# A nanobody against 5-hydroxyisourate hydrolase

The target, 5-hydroxyisourate hydrolase: MADGYLTTHVLDTAQGCPAAGLRIDLYRIEGESRSHLATMATNDDGRTDAPILPKEAFAVGEYELVFAAGAYLDACDTPPEAPRFLNIIPIRFGISDAEAHYHVPLLLSPFSYSTYRGS

The starting binder, a 122-residue nanobody: EVQLVESGGGLVQPGGSLRLSCAASGFSISDYNRGWFRQAPGQEREFVALINVIDGSADYEDSAKGRFTISRDNAKNTVYLQMNSLKPEDTGVYFCAATNYYTGKLSDFKYWGQGTQVTVSS

In silico complex, binder last:
């Protein structure tokens, strides 16, 4: 019985603060299929108000988080670019432990990003 | 503050049509999957239709298939339910609702409108 869940967090490393109001979409990947599971926006702490993949839907498999970084950066006082260097950031990852909490955050600046498996 | 406002309900004869509208406000930068539920007197709310925020695909409860069409106007942040071939069984209060998850499960819907009455009788 799955007891895990998936969370995310977005930090704006150029401004040194959480990235609020950034849209995140979650997809399940099965071969060539890409199924949309959830859409959320980050709150004032740069987090989602609920797990983006809750226990009830948590399963072993391949997933993709899609971060709307460009729209966030456009809403900030970031110098404009057309097109932006970083606009849509897809992060593909695997869940192999149905009992674990997975945390997949985004550290974002206009020209760089990082992700990792956190806790 | 998030608001969902339904309109378009009314009295219609069997076999007739109605188009319900659900205008949303307070959604600034994120979209929700939107759906419709209905509630007959003395019954629980039941799922009618859901539209996916990303690709616009739709799911329907069995009795609505082929008769109802859910659609979306992104510019107006409005969702519609076109109801054709209406039957007395379709009578009830129709609620617009919104959720972060793509699901027909009642408990997963976060925001609700106040409802619009649809009455199908001769």
């Amino acid at each position: 019985m799955a007891d895990g869940y998936l969370t995310t967090h977005v930090l704006d490393t150029a401004q040194g603060c959480p990235a609020a109001g950034l849209r995140i979409d979650l997809y399940r990947i099965e071969g060539e299929s890409r199924s949309h599971l959830a859409t959320m926006a980050t709150n004032d702490d740069g987090r989602t108000d609920a797990p983006i993949l809750p226990k009830e839907a948590f399963a072993v498999g391949e997933y993709e988080l899609v971060f709307a970084a460009g729209a966030y950066l456009d809403a900030c006082d970031t110098p404009p670019e057309a097109p932006r260097f970083l606009n849509i950031i897809p992060i593909r990852f695997g869940i192999s432990d149905a009992e674990a909490h997975y945390h997949v955050p985004l550290l974002l600046s206009p020209f760089s990003y990082s992700t990792y498996r956190g806790s | 503050e998030v608001q969902l406002v339904e309109s378009g309900g009314g009295l219609v004869q069997p076999g007739g049509s109605l188009r319900l509208s659900c205008a949303a406000s307070g959604f600034s930068i994120s979209d929700y999957n939107r759906g419709w539920f209905r509630q007959a007197p003395g019954q629980e709310r039941e799922f009618v239709a859901l539209i996916n925020v990303i690709d616009g695909s739709a799911d329907y409860e069995d009795s609505a298939k082929g008769r109802f069409t859910i659609s979306r106007d992104n510019a107006k942040n409005t969702v519609y339910l076109q109801m054709n071939s209406l039957k007395p069984e379709d009578t009830g209060v129709y609620f617009c609702a919104a959720t972060n998850y793509y699901t027909g499960k009642l408990s997963d819907f976060k925001y609700w409108g106040q409802g619009t009455q649809v009455t199908v009788s001769s």

The site combines strand residues of the target, including Arg23 and the run from His36 to Met40, with a loop around Pro51 and Pro54. At the start, the binder's CDR3 loop pairs with the strand through backbone hydrogen bonds, from Asn100 to target Thr39 and from Tyr102 to target Leu37. Between them, binder Tyr101 reaches across to the target's loop. In CDR2, Val53 rests on target Thr39 and Ile54 on target His36.

All structures and binding effects described here are computed, not measured. Residues are numbered sequentially along each chain, without an antibody numbering scheme. Every change is in the binder, and each mutant is made from, and compared with, the best design so far.

## CDR3 beyond the paired strand

Does the Asp108→Phe mutant gain or lose affinity for the target?

Prediction: It gains a great deal of computed affinity and becomes the best design so far. Asp108, in CDR3, has no lasting contact with the target, whereas Phe packs against Pro54 and Glu56 in the target's loop. A proline ring and the carbon stem of a glutamate offer nonpolar surface, which probably suits a hydrophobic side chain better than a short, acidic one.

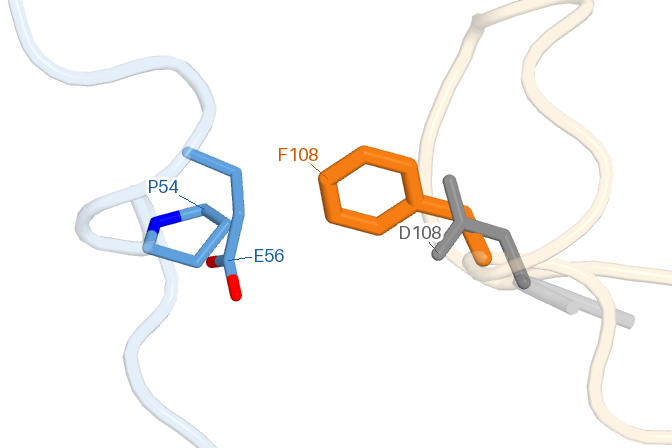
Asp108→Phe, with the old side chain in gray, the new one in orange, and target Pro54 and Glu56 in blue. Here and below, any dashes link polar atoms that lie close in one sampled model; a bond that most other predictions lack is treated as absent in the text.

Would you expect Leu106→Glu to destabilise the binder–target complex?

Prediction: No, stability is expected to stay about the same, and Leu106 is kept. Neither side chain at this CDR3 position holds a contact with the target, which may be why swapping a hydrophobic group for a charge matters so little.

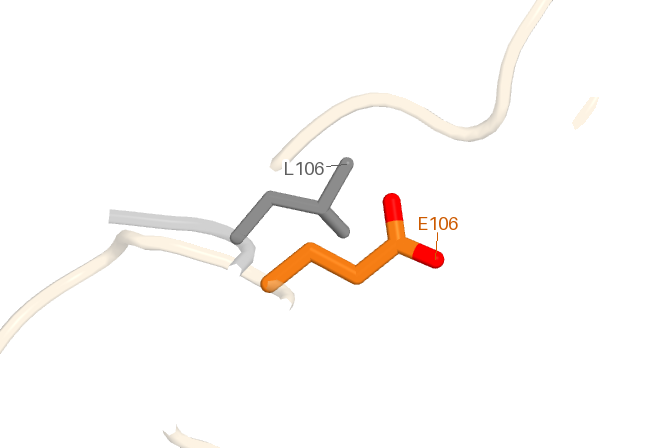
Leu106→Glu, with no target residue near enough to draw.

## The CDRs along the target's strands

If Asp31→Glu were made, would binding suffer?

Prediction: No, modelled binding holds steady, so Asp31 stays. In CDR1, Asp31 only grazes target Thr39. Glu carries the same charge one carbon further out and lies against target Met40 and Ala41, but the added contact brings no clear benefit.

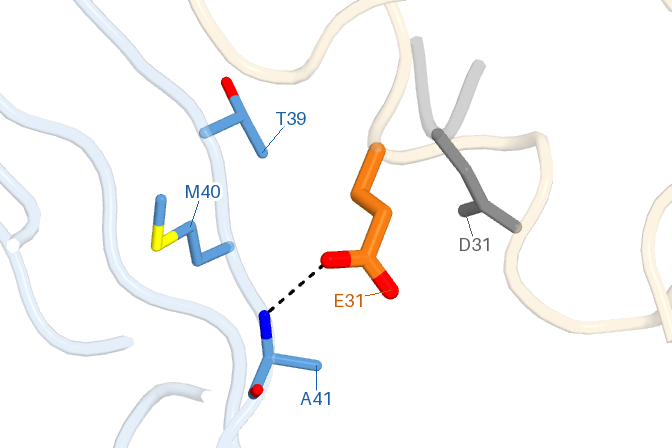
Asp31→Glu beside target Thr39, Met40 and Ala41.

Does Val53→Leu raise or lower affinity for the target?

Prediction: It lowers the predicted affinity, and Val53 is retained. In the best design so far, this CDR2 valine lightly brushes target Arg23, His36 and Thr39. Leu settles against Thr39, and binder Asp31 gains a salt bridge to target Arg23. These apparently helpful contacts do not explain the loss, though the compact, branched shape of Val may fit the loop better.

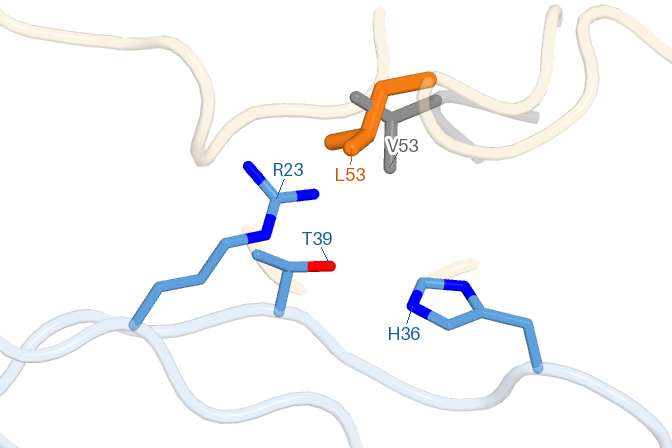
Val53→Leu with target Arg23, His36 and Thr39.

Is Tyr102→Gln likely to destabilise the complex?

Prediction: Yes, the modelled complex is less stable, so Tyr102 stays. Both CDR3 residues pack against target Leu37 and make the same backbone hydrogen bond to it. The mutant also gains the salt bridge from binder Asp31 to target Arg23. No lost contact accounts for the result, but a broad aromatic ring may cover the leucine better than a flexible, polar Gln.

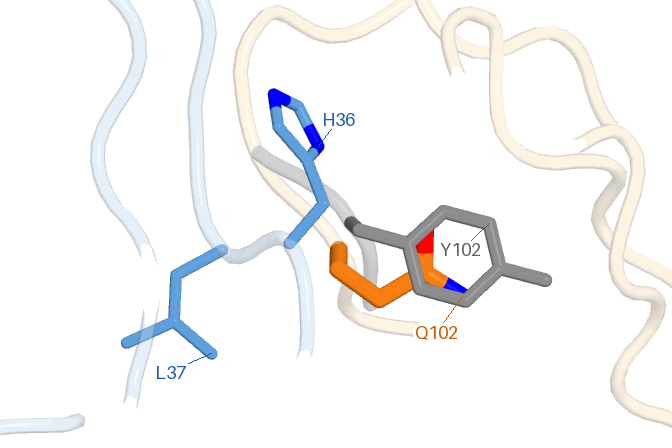
Tyr102→Gln next to target His36 and Leu37.

Would binding suffer with Tyr101→Phe?

Prediction: Yes, computed binding suffers badly, and Tyr101 is kept. Either ring at this CDR3 position sits against target Ala38, Met40 and Pro54, but Phe lacks the hydroxyl that hydrogen-bonds to the backbone of target Pro51. A hydrogen bond from the backbone of binder Ser30 to target Arg23 also disappears. The hydroxyl probably helps fasten the ring to the target's loop.

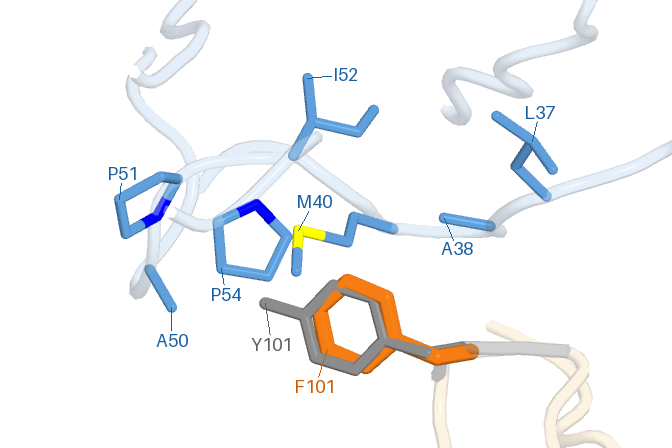
Tyr101→Phe among target residues including Ala38, Met40, Pro51 and Pro54.

## Around target His36, Pro51 and Arg23

Is affinity gained or lost in the Asn52→Thr mutant?

Prediction: Much of the predicted affinity is lost, so Asn52 remains. This CDR2 asparagine both packs against target His36 and hydrogen-bonds to it. The mutant cannot be placed reliably on the target, so its contacts are unknown. Thr is also polar, but its hydroxyl lies closer to the backbone and may not reach where the amide does.

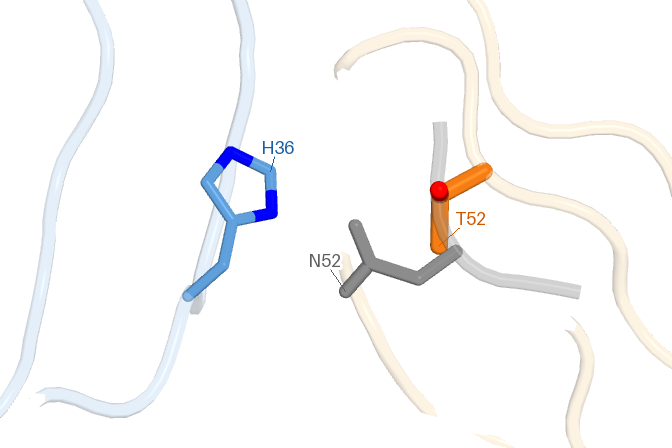
Asn52→Thr with target His36.

Would you expect Ile54→Val to make the complex less stable?

Prediction: No, the complex is predicted to be more stable, and this mutant becomes the best design so far. Both side chains at this CDR2 position lean on target His36, so the contacts alone do not explain the gain. Val is one carbon smaller and may fit more comfortably against the ring.

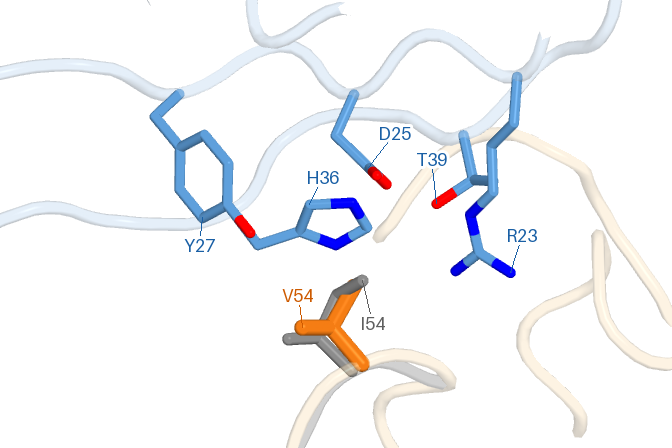
Ile54→Val with target His36 and nearby Arg23, Asp25, Tyr27 and Thr39.

If Tyr101→Lys were made, would binding to the target weaken?

Prediction: Yes, binding is expected to weaken sharply, and Tyr101 stays. Tyr covers target Ala38, Met40 and Pro54 while bonding to the Pro51 backbone, but no dependable bound arrangement emerges for Lys. A flexible, charged chain is probably a poor substitute for a ring on this largely nonpolar patch.

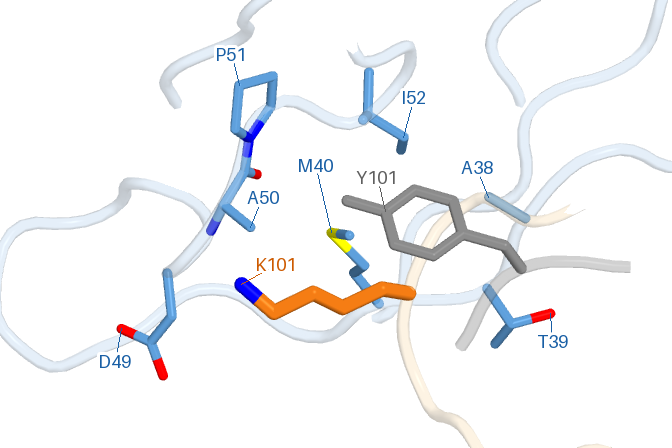
Tyr101→Lys laid onto the earlier design's pose, near target residues including Ala38, Met40 and Pro51.

Does the Ser30→Glu mutant gain or lose affinity?

Prediction: Neither, as computed affinity is about the same, and Ser30 is kept. Both residues at this CDR1 position make only glancing contact with target Arg23. Glu could in principle pair with the arginine, but no salt bridge between them appears.

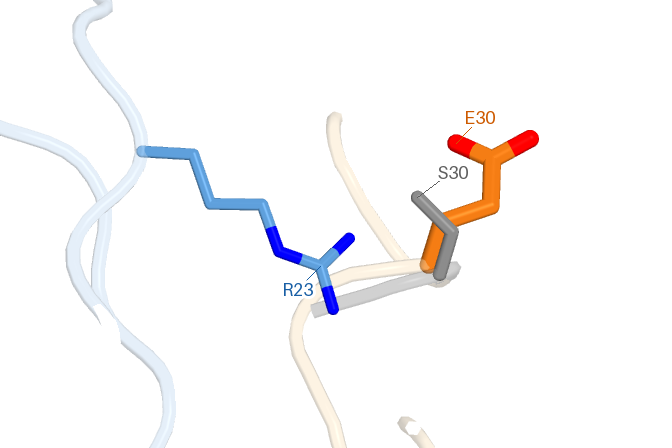
Ser30→Glu near target Arg23.

Should Asn52→His be expected to destabilise the complex?

Prediction: Yes, the modelled complex is far less stable, so Asn52 is retained. His loses both the hydrogen bond and the packing that Asn has with target His36, and finds no lasting contact in their place. Together with the Thr mutant, this suggests that the size and geometry of the amide matter more than polarity alone.

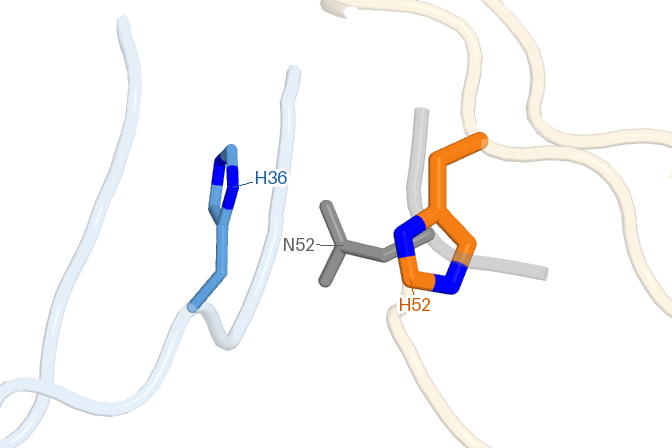
Asn52→His with target His36.

With Val54 now in the binder, would Tyr101→Phe harm binding?

Prediction: Yes, predicted binding suffers, though the setback is smaller than before, and Tyr101 stays. Phe again keeps the packing against target Ala38, Met40 and Pro54 and gives up the hydrogen bond to the Pro51 backbone. Seeing this in two backgrounds strengthens the inference that the hydroxyl matters.

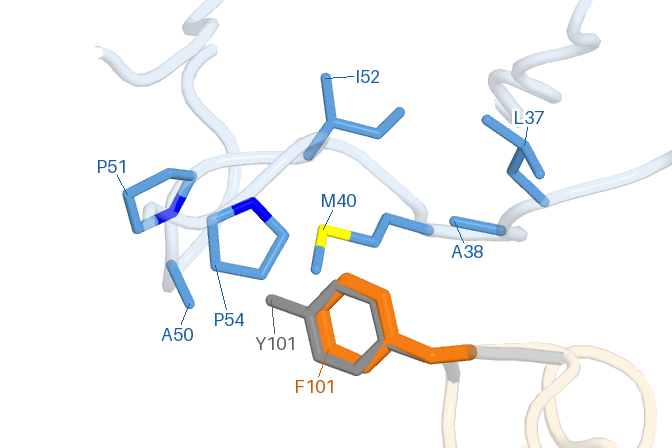
Tyr101→Phe with target Ala38, Met40, Pro51, Pro54 and their neighbours.

Does affinity rise or fall with Val54→Ala?

Prediction: Computed affinity falls, so Val54 remains. Ala still sits against target His36, as Val does, but its single methyl group presumably covers less of the ring. With Ile and Ala both behind Val, this CDR2 position seems to prefer an intermediate size.

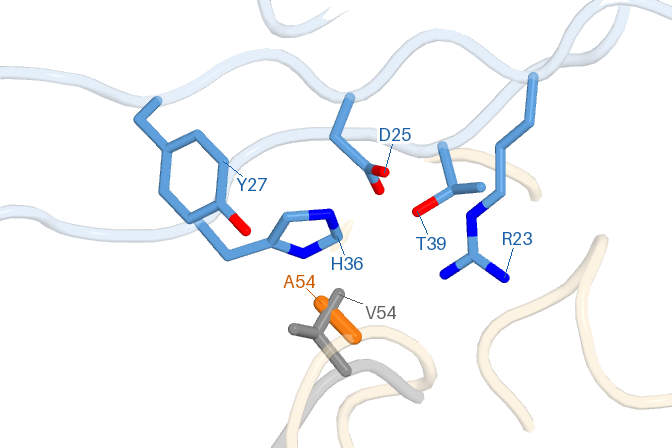
Val54→Ala with target Arg23, Asp25, Tyr27, His36 and Thr39.

## CDR3 and CDR1, in and around the interface

Would you expect Asn100→Phe to destabilise the complex?

Prediction: Yes, predicted stability drops, and Asn100 is kept. Phe preserves this CDR3 residue's backbone pairing with target Thr39 and its packing against target Met40. It cannot make the further hydrogen bond from the Asn side chain to the Thr39 backbone. That loss is a plausible cause, and the ring's bulk may add to it.

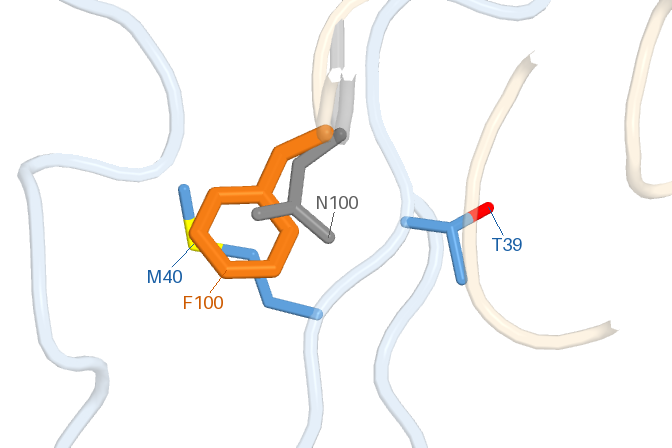
Asn100→Phe beside target Thr39 and Met40.

If Phe108→Leu were made, would binding suffer?

Prediction: No, binding is expected to hold steady, and Phe108 stays. Leu rests on target Pro54 and Glu56 just as Phe does, and binder Lys105 gains a hydrogen bond to the backbone of that glutamate. Hydrophobic bulk may be enough here without an aromatic ring, although the new bond could be offsetting some loss.

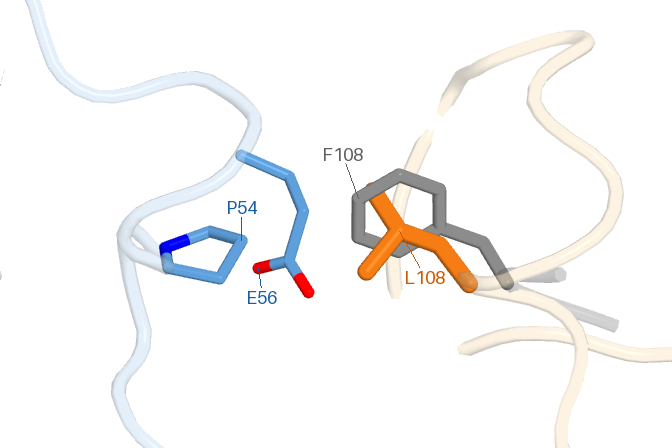
Phe108→Leu beside target Pro54 and Glu56.

Does Ser30→Gln increase or decrease affinity?

Prediction: Neither, since modelled affinity is essentially unchanged, and Ser30 remains. Like Ser and Glu, Gln only skims target Arg23. Among these polar residues, neither length nor charge appears to matter much at this edge of CDR1.

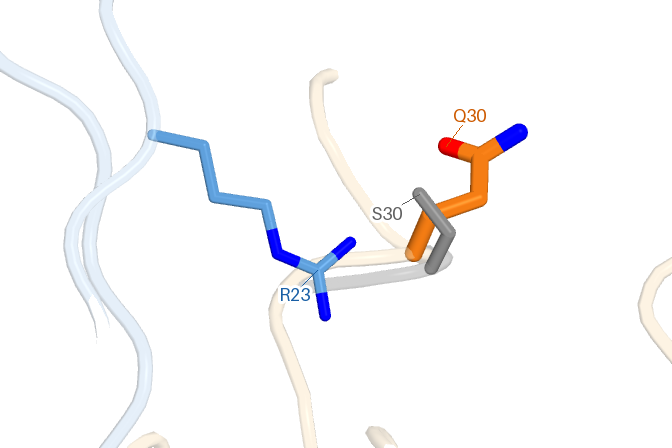
Ser30→Gln near target Arg23.

Is Arg34→Met likely to make the complex less stable?

Prediction: No, computed stability improves, and this mutant becomes the best design so far. Neither residue at this CDR1 position is in regular contact with the target, so the interface offers no direct explanation. An uncharged Met may sit better within the nanobody and support its binding loops.

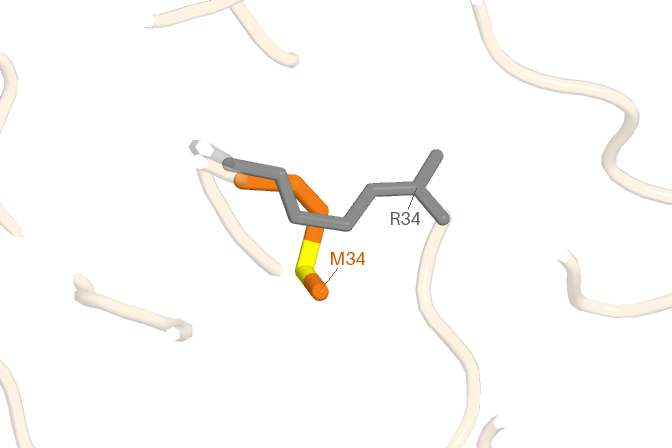
Arg34→Met, with no target residue close enough to show.

Would binding to the target suffer with Thr103→Asp?

Prediction: No, predicted binding improves, and the change is carried forward. Neither Thr nor Asp keeps a contact with the target, which leaves the cause uncertain. The position directly follows the CDR3 stretch that pairs with the target's strand, so Asp might favour a suitable turn in the loop.

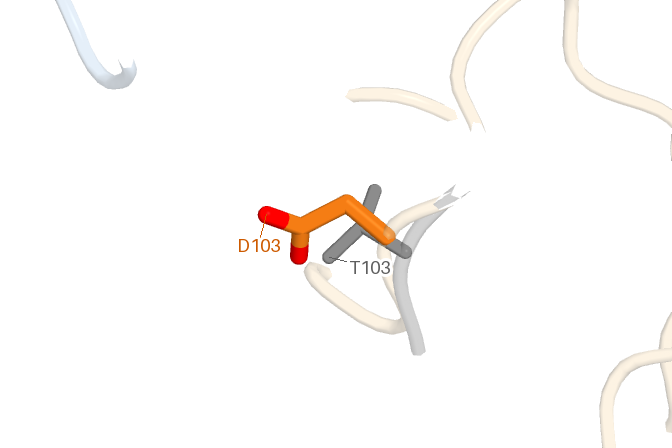
Thr103→Asp, with no target residue within drawing range.

## The whole interface

The best design overall carries Arg34→Met, Ile54→Val, Thr103→Asp and Asp108→Phe. It is predicted to bind far better than the start, and its interface is modelled with confidence.

Its sequence: EVQLVESGGGLVQPGGSLRLSCAASGFSISDYNMGWFRQAPGQEREFVALINVVDGSADYEDSAKGRFTISRDNAKNTVYLQMNSLKPEDTGVYFCAATNYYDGKLSFFKYWGQGTQVTVSS

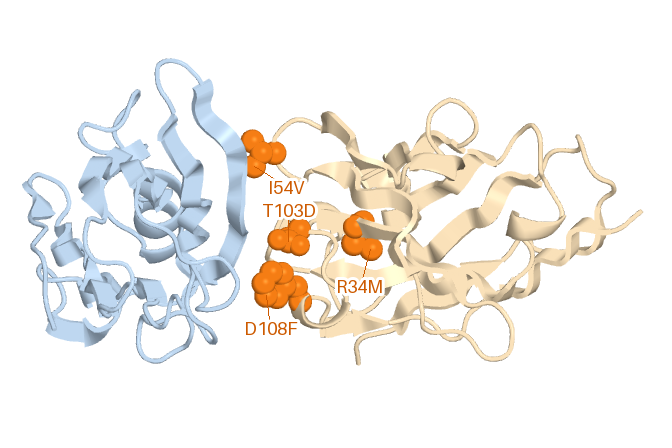
The whole final complex, with the target in pale blue, the binder in pale orange and the side chains that differ from the start as orange spheres.

## What this target wants from a binder

The predictions favour a CDR3 that pairs its backbone with target Leu37 and Thr39 and reinforces that pairing with side chains. Binder Asn100 supplies an amide for the target's Thr39 backbone, and binder Tyr102 a ring for target Leu37. Binder Tyr101 offers both a ring for target Ala38, Met40 and Pro54 and a hydroxyl for the Pro51 backbone. At binder position 108, a sizeable hydrophobic residue, Phe or Leu, suits target Pro54 and Glu56.

In CDR2, the preference is for compact side chains: Asn52 to hydrogen-bond with target His36, Val54 to lie against it, and Val53 beside target Thr39. In CDR1, the Ser30 backbone and the Asp31 charge engage target Arg23, and the polar replacements tried there make little difference. Binder Met34 and Asp103 are favoured even without direct contact.

The changes to avoid, according to the predictions, are those that remove the side-chain hydrogen bonds at binder positions 52, 100 and 101, along with Gln at 102, Leu at 53, Ile or Ala at 54, and Asp at 108.